Client: The target is Gar1, an H/ACA RNA-protein complex protein from the Asgard group.

Target sequence: MKKLGKVFVVNKNGNLLVKVTKTYRLNSIVVNQQLKRLGKIVDIIGPAKNPYLVINARDAETKPSKGETVYLMDRPSKKPSSSKRKSYSRPKTKK

Starting nanobody: QVQLQESGGGLVQPGGSLRLSCAASGTDIRDYTMGWYRQAPGKERELVASINGDGELKYAESVEGRFTISRDNVKNTLYLQMNSLKPEDTAMYYCRDVYSGSWGQGTQVTVSS

Predicted starting complex, target first:
């Protein structure tokens, strides 16, 4: 998991502000140190040298705290091509 | 839909060992972050160990050096080898696909003399 930074503010509206040193993709999923989902990045605000991530945490798995370290959830790993890899089927596939 | 089924729990004396298994379907565990969590009565579920798609490992301080997470990509199965078990390791252990948020049903581990 890539470390983003510490929660600077927990707003009453359910948004978190996190001080960062660079920008990140909107809609990226943010987790805590227990890998519990906190929310998604919905905005990036502040000056270019000192941006803040705005994270919508209204549906967080656990209550976020000021000063808590947060992380970007890993995307699925990319591997060298494998012609024999099988995707495990969703329940709606036949049999 | 991701389905996870844990097994391998049981009653063991302090200092003993157990190996937990988590059979997965509806996901390819080699591509996603997978984790073992545990929950003792009256407590929240806590992360015990995780392995990501790149094979990077993370352990709780309380279990580091005693527990080992691994996976078998052919069997699509996640493992937790638990050595030097202590009474404080007593809990229901859960497998989780962190990316989808899916949980298994849990397997009980009890460490008692």
């Amino acid at each position: 998991m890539k470390k983003l930074g510490k929660v600077f503010v927990v707003n009453k509206n359910g948004n978190l502000l996190v001080k960062v040193t660079k920008t990140y993709r909107l809609n990226s999923i943010v987790v805590n140190q227990q890998l519990k989902r906190l929310g998604k990045i919905v905005d990036i605000i502040g000056p270019a040298k000192n941006p803040y991530l705005v994270i919508n945490a209204r549906d967080a798995e656990t209550k976020p705290s000021k000063g808590e370290t947060v992380y970007l959830m890993d995307r699925p790993s990319k591997k060298p091509s494998s012609s024999k890899r099988k995707s495990y089927s969703r329940p709606k596939t036949k049999k | 839909q991701v389905q996870l089924q844990e097994s391998g729990g049981g009653l063991v004396q302090p200092g003993g060992s157990l190996r937990l298994s988590c059979a997965a379907s509806g996901t390819d565990i080699r591509d996603y972050t997978m984790g073992w969590y545990r929950q003792a009565p009256g407590k929240e579920r806590e992360l015990v160990a995780s392995i990501n798609g790149d094979g990077e490992l993370k352990y709780a301080e309380s279990v580091e050096g005693r527990f080992t997470i691994s996976r078998d990509n052919v069997k699509n199965t996640l493992y937790l080898q638990m050595n030097s078990l202590k009474p404080e390791d007593t809990a229901m252990y859960y497998c989780r696909d962190v990316y989808s948020g899916s949980w298994g049903q849990g397997t009980q581990v009890t460490v008692s003399s």

Consultant: None of these binders has been made or assayed; all structures and binding effects are predictions.

Client: Numbering each chain sequentially, CDR1's Asp28 grazes target Arg85, Lys86 and Tyr88. Could D28S boost affinity?

Consultant: No, predicted binding stays level. Ser28 finds no lasting contact, and binder Asp31 loses its salt bridge to target Arg85, suggesting that bridge is dispensable. The starting design remains our template.

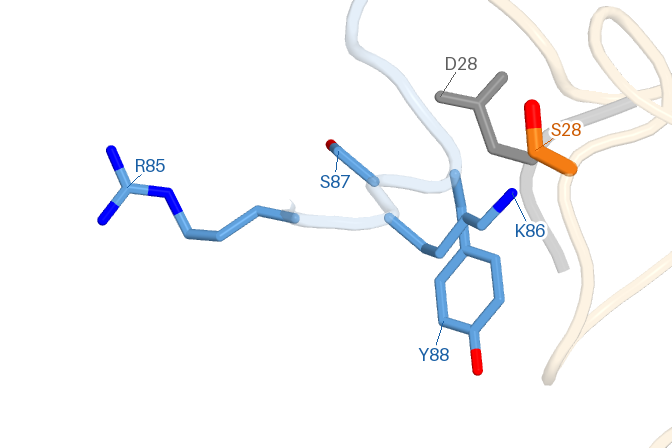
D28S beside target Arg85 to Tyr88, with the old side chain gray, the new orange and target residues blue. Each close-up shows one of several predicted models, with close polar atoms joined by dashes; the discussion ignores those that don't recur across predictions.

Client: Asp31 also hydrogen-bonds backbone to backbone with target Ser77, while Thr33 rests on target Met1. How does D31P with T33G compare?

Consultant: It falls far short in predicted affinity, with no reliable pose. Proline lacks a backbone NH and glycine adds flexibility; either might unsettle CDR1.

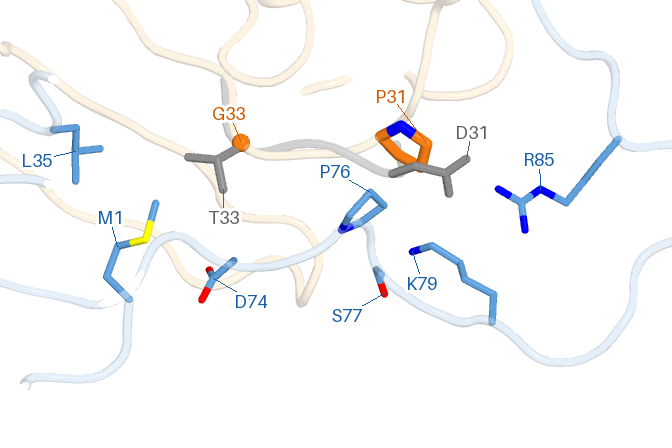
D31P and T33G laid onto the template's pose, near target Met1, Ser77 and Arg85.

Client: Binder Tyr32 lies against target Pro76. D31N with Y32E: keep or toss?

Consultant: Either; predicted binding is about the same, so the template stays. The nanobody shifts and Glu32 only skims Pro76, but Asn31 preserves the Ser77 backbone bond.

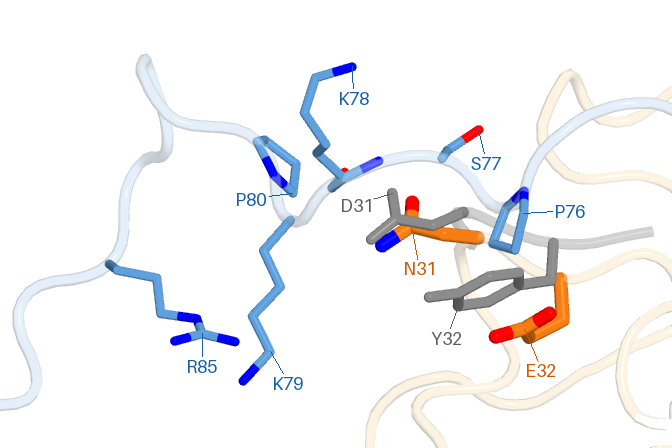
D31N and Y32E near target Pro76 and Ser77.

Client: CDR2's Lys58 bonds to the backbone of target Gln33, and CDR3's Tyr99 covers target Met73 and Pro76. Does K58R with Y99K improve recognition?

Consultant: No, predicted recognition worsens, and the placement is uncertain. Lysine may suit that nonpolar patch poorly, though K58R could contribute.

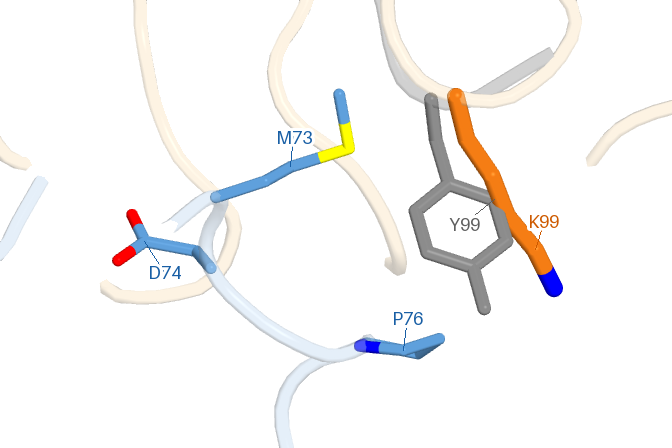
Y99K laid onto the template's pose, near target Met73 and Pro76.

Client: CDR2's Gly53 uses its backbone to bond with target Ser77 and Lys79. Would binding be better or worse after G53Y with Y99L?

Consultant: Worse, the prediction says, again without a trustworthy pose. Tyrosine may crowd position 53, or leucine may inadequately replace the aromatic ring at 99.

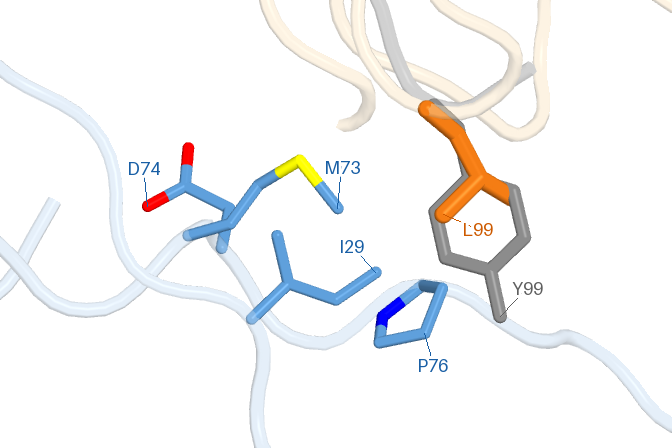
Y99L near target Ile29, Met73 and Pro76.

Client: Could D31R, replacing the aspartate that touches target Ser77 and Arg85, boost affinity?

Consultant: Yes, it is predicted to, and this mutant becomes the template. Arg31 retains the backbone pairing and adds another hydrogen bond to Ser77's backbone, which plausibly outweighs the lost salt bridge. Binder Asn52 also settles against target Asp74.

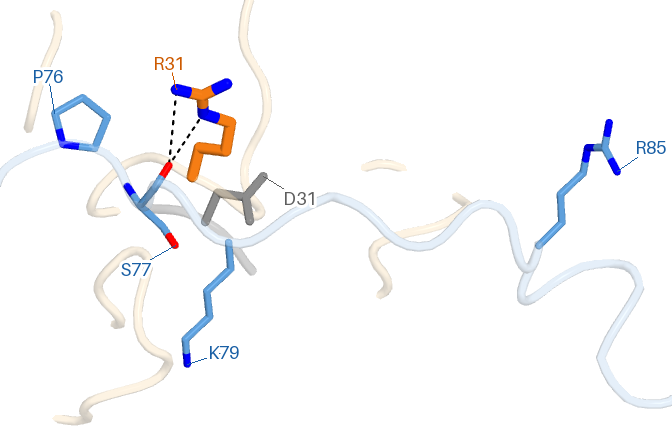
D31R near target Ser77, Lys79 and Arg85.

Client: In CDR3, Val98 now only brushes target Leu35 and Met73, and Ser100 has no regular partner. How does V98I with S100G compare?

Consultant: It outperforms the template in predicted affinity and replaces it. In a shifted pose, Ile98 presses against both hydrophobic residues, and framework Tyr37 gains a bond to Leu35's backbone. Gly100 just grazes target Arg90 and Pro91. Isoleucine's extra carbon probably helps, though neither substitution is isolated.

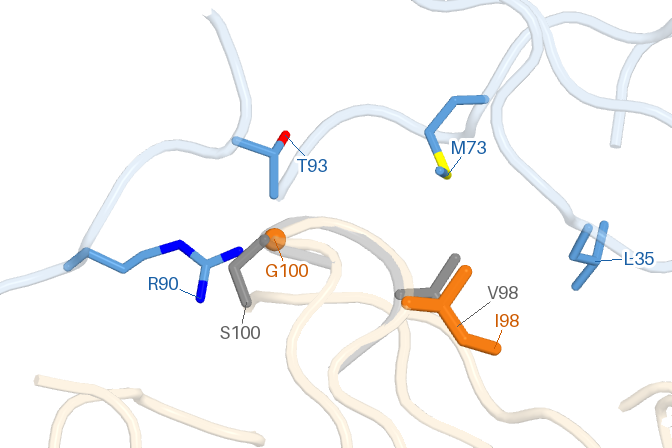
V98I and S100G near target Leu35, Met73 and Arg90, with the old binder laid onto the new pose.

Client: Arg31 holds target Ser77 twice, and Gly100 makes only those glancing contacts. R31Y with G100S: keep or toss?

Consultant: Toss; predicted binding worsens. The pose moves, and Ser100 skims target Arg37. Tyr31 leans on target Lys78 and keeps the backbone pairing but lacks the second Ser77 bond, a possible cause.

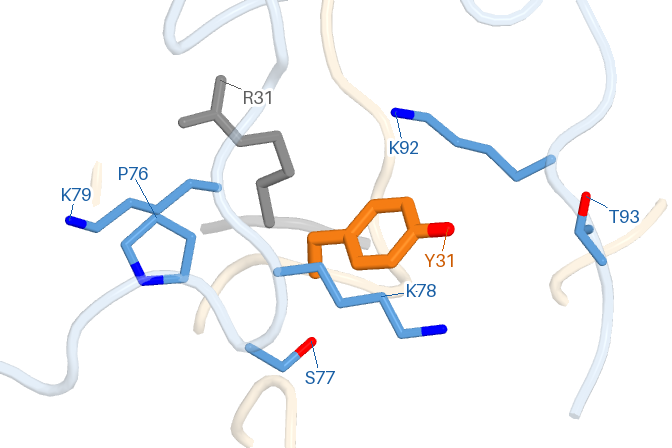
R31Y near target Ser77 and Lys78.

Client: Does R31G alone, at that same Ser77 contact, improve recognition?

Consultant: No, predicted recognition worsens. Gly31 loses both bonds and hardly reaches target Pro76 and Ser77, suggesting arginine's side chain helps secure the loop.

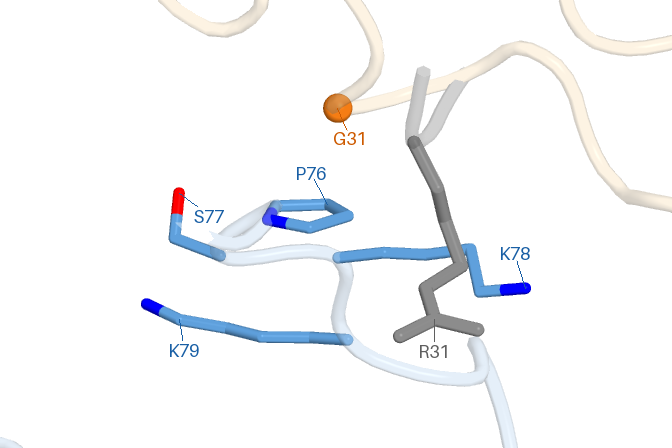
R31G near target Pro76 and Ser77.

Client: CDR2's Asn52 nestles against target Asp74 and hydrogen-bonds to it. Better or worse after N52K?

Consultant: Far worse, by prediction. Lys52 forms a salt bridge with Asp74, but the nanobody shifts. Perhaps lysine is too long here, even with the complementary charge.

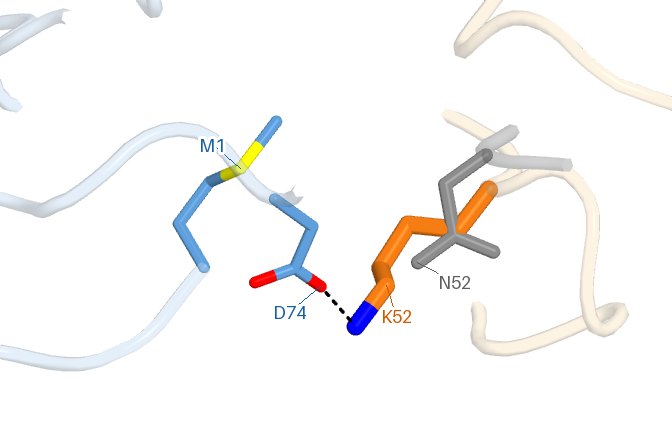
N52K near target Met1 and Asp74.

Client: In CDR1, Arg30 lightly touches target Ser77, and Thr33 now grazes target Asp74. Could R30E with T33P boost affinity?

Consultant: Yes, predicted affinity rises, giving a new template. Glu30 meets target Pro80 and Ser81 and bonds to Ser82's backbone, Pro33 sits against Asp74, and framework Glu44 gains a salt bridge to target Lys36. Glutamate may suit the basic tail, and proline may stiffen the loop; their shares are unclear.

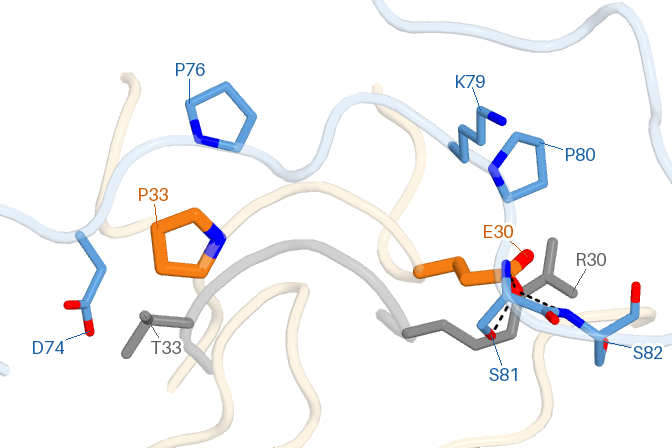
R30E and T33P near target Asp74 and Pro80 to Ser82.

Client: Tyr32 contacts target Pro76 and Arg90, while Gly53 now skims target Ser77. How does Y32N with G53R compare?

Consultant: Its predicted affinity falls far short. Asn32 keeps only Pro76. Arg53 reaches target Asp74, Arg75 and Ser77, bonding to Arg75's backbone, but binder Pro33 and Asn52 stop packing against Asp74. The arginine may displace them.

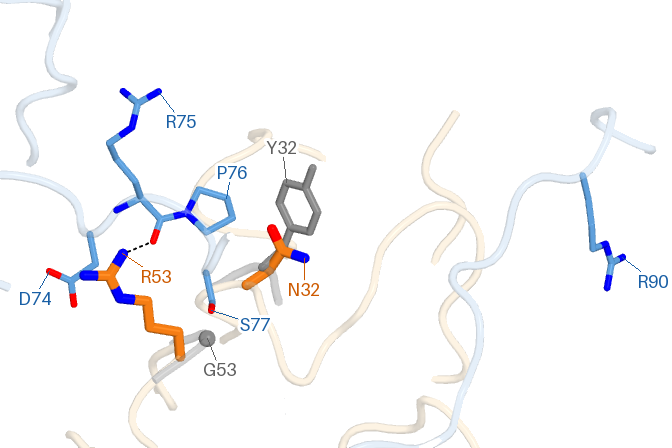
G53R and Y32N near target Asp74 to Ser77 and Arg90.

Client: CDR3's Asp97 has no stable partner, and Tyr99 still covers target Met73 and Pro76. D97Q with Y99D: keep or toss?

Consultant: Toss; predicted binding is far worse, with no dependable pose. Aspartate seems ill suited to that nonpolar patch. Every mutant replacing Tyr99 has fared poorly, though always with a second substitution.

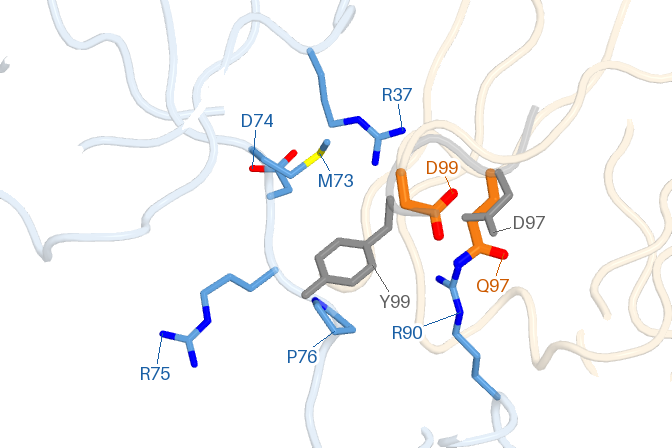
Y99D and D97Q laid onto the template's pose, near target Met73 and Pro76.

Client: CDR1's Gly26 brushes target Arg90, and Pro33 rests on target Asp74. Does G26L with P33H improve recognition?

Consultant: No, predicted recognition worsens greatly. Leu26 finds no consistent contact. His33 bonds to Asp74 and touches target Leu35 and Met73, but the pose moves and binder Asn52 loses its packing on Asp74. Histidine may be too bulky.

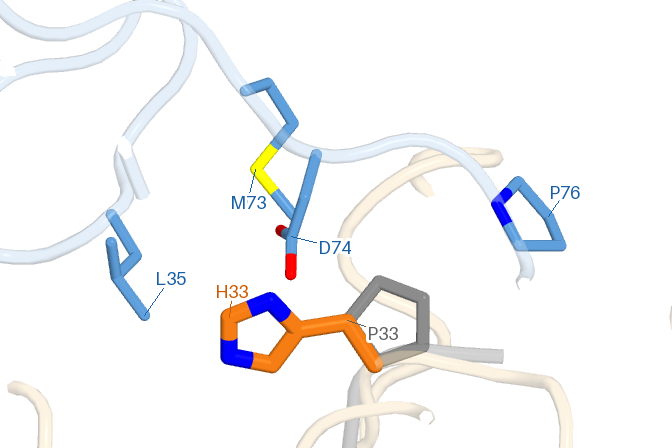
P33H near target Leu35, Met73 and Asp74.

Client: Gly53 skims target Ser77, and CDR3's Gly101 has no fixed contact. Better or worse after G53R with G101L?

Consultant: Far worse, the prediction indicates. Leu101 reaches target Arg37 and the nanobody shifts. Arg53 repeats its earlier contacts, while binder Pro33 and Asn52 again lose their packing on Asp74. That recurrence points toward crowding at 53.

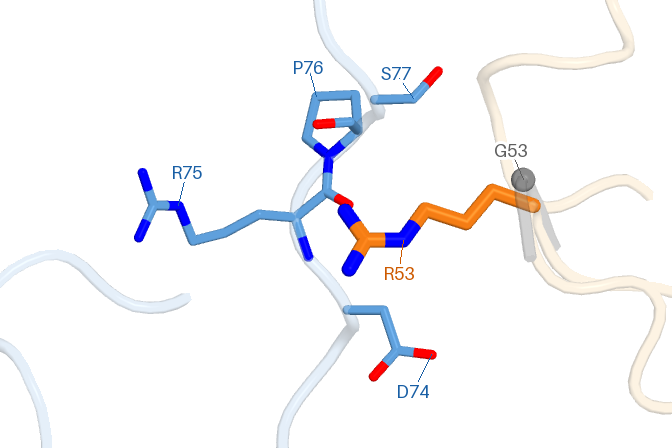
G53R near target Asp74, Arg75 and Ser77.

Client: Arg31 grips target Ser77, and Tyr32 contacts target Pro76 and Arg90. Could R31G with Y32I boost affinity?

Consultant: No, predicted binding drops sharply. Gly31 keeps only the backbone pairing, Ile32 makes no lasting contact, and in the altered pose binder Ile98 leaves target Met73. R31G was already unfavorable alone; losing the aromatic ring may compound that.

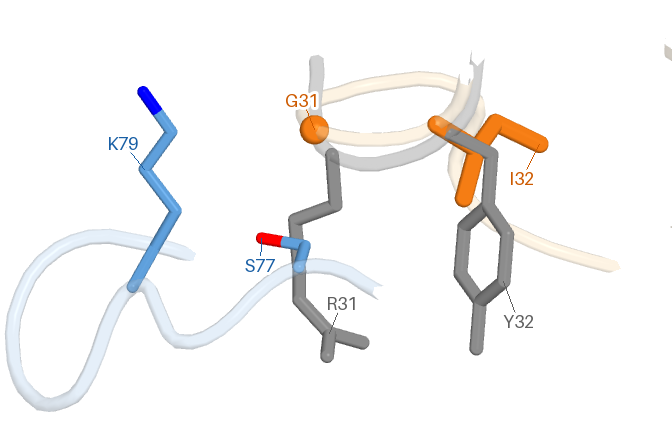
R31G and Y32I near target Ser77 and Lys79, with the old binder laid onto the new pose.

Client: CDR2's Asp54 grazes target Ser77, and Gly100 now has no steady partner. How does D54R with G100S compare?

Consultant: It outperforms the template in predicted affinity and is carried forward. Arg54 forms a salt bridge with target Asp74, while Ser100 remains unengaged. Swapping a negative charge for a positive one near Asp74 is the likelier explanation, though it is not isolated.

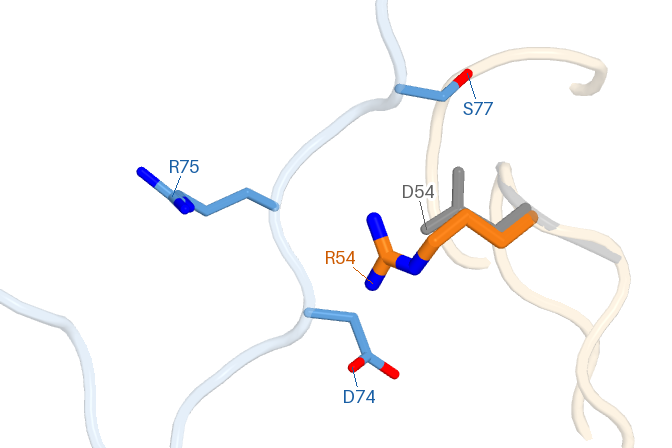
D54R near target Asp74, Arg75 and Ser77.

Client: Which design is best overall?

Consultant: That last mutant, with a confidently modelled interface and far better predicted binding than the start. It carries R30E, D31R, T33P, D54R and V98I, with position 100 back to serine.

Final sequence: QVQLQESGGGLVQPGGSLRLSCAASGTDIERYPMGWYRQAPGKERELVASINGRGELKYAESVEGRFTISRDNVKNTLYLQMNSLKPEDTAMYYCRDIYSGSWGQGTQVTVSS

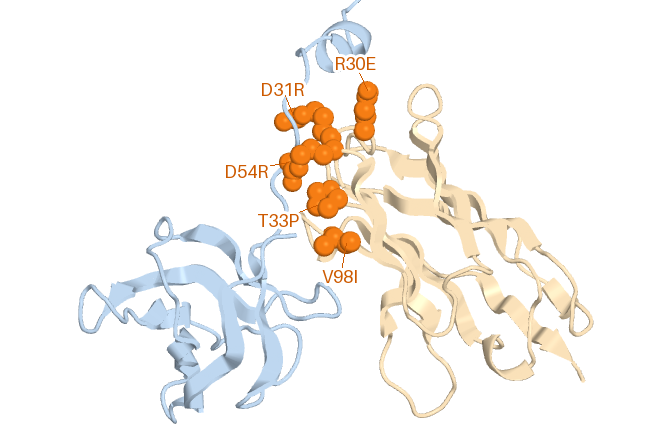
The final complex, target pale blue and binder pale orange, with side chains that differ from the start as orange spheres.

Client: What does this target want from a binder?

Consultant: The predictions favor gripping two loop segments. At target Gln34 to Lys36, binder Tyr37, Arg45, Leu47 and Arg96 supply hydrogen bonds involving the backbone, while Glu44 pairs with target Lys36 and Arg96 with target Glu61. Those binder positions were never varied.

At target Met73 to Ser77, they favor hydrophobic Ile98 bridging Leu35 and Met73, aromatic Tyr99 over Met73 and Pro76, and Arg31 bonding to Ser77's backbone. Tyr32 also covers Pro76, though one mutant tolerates glutamate there. Target Asp74 appears best served by compact Pro33 and Asn52, with positive charge arriving from position 54. Glu30 is retained, but its tail contacts do not persist in the final model.

The predictions argue against lysine at 52 and glycine at 31 and, less directly, against bulk at 33 or 53 and replacing Tyr99. Additional contacts seem to help little when they disturb the existing fit around Asp74.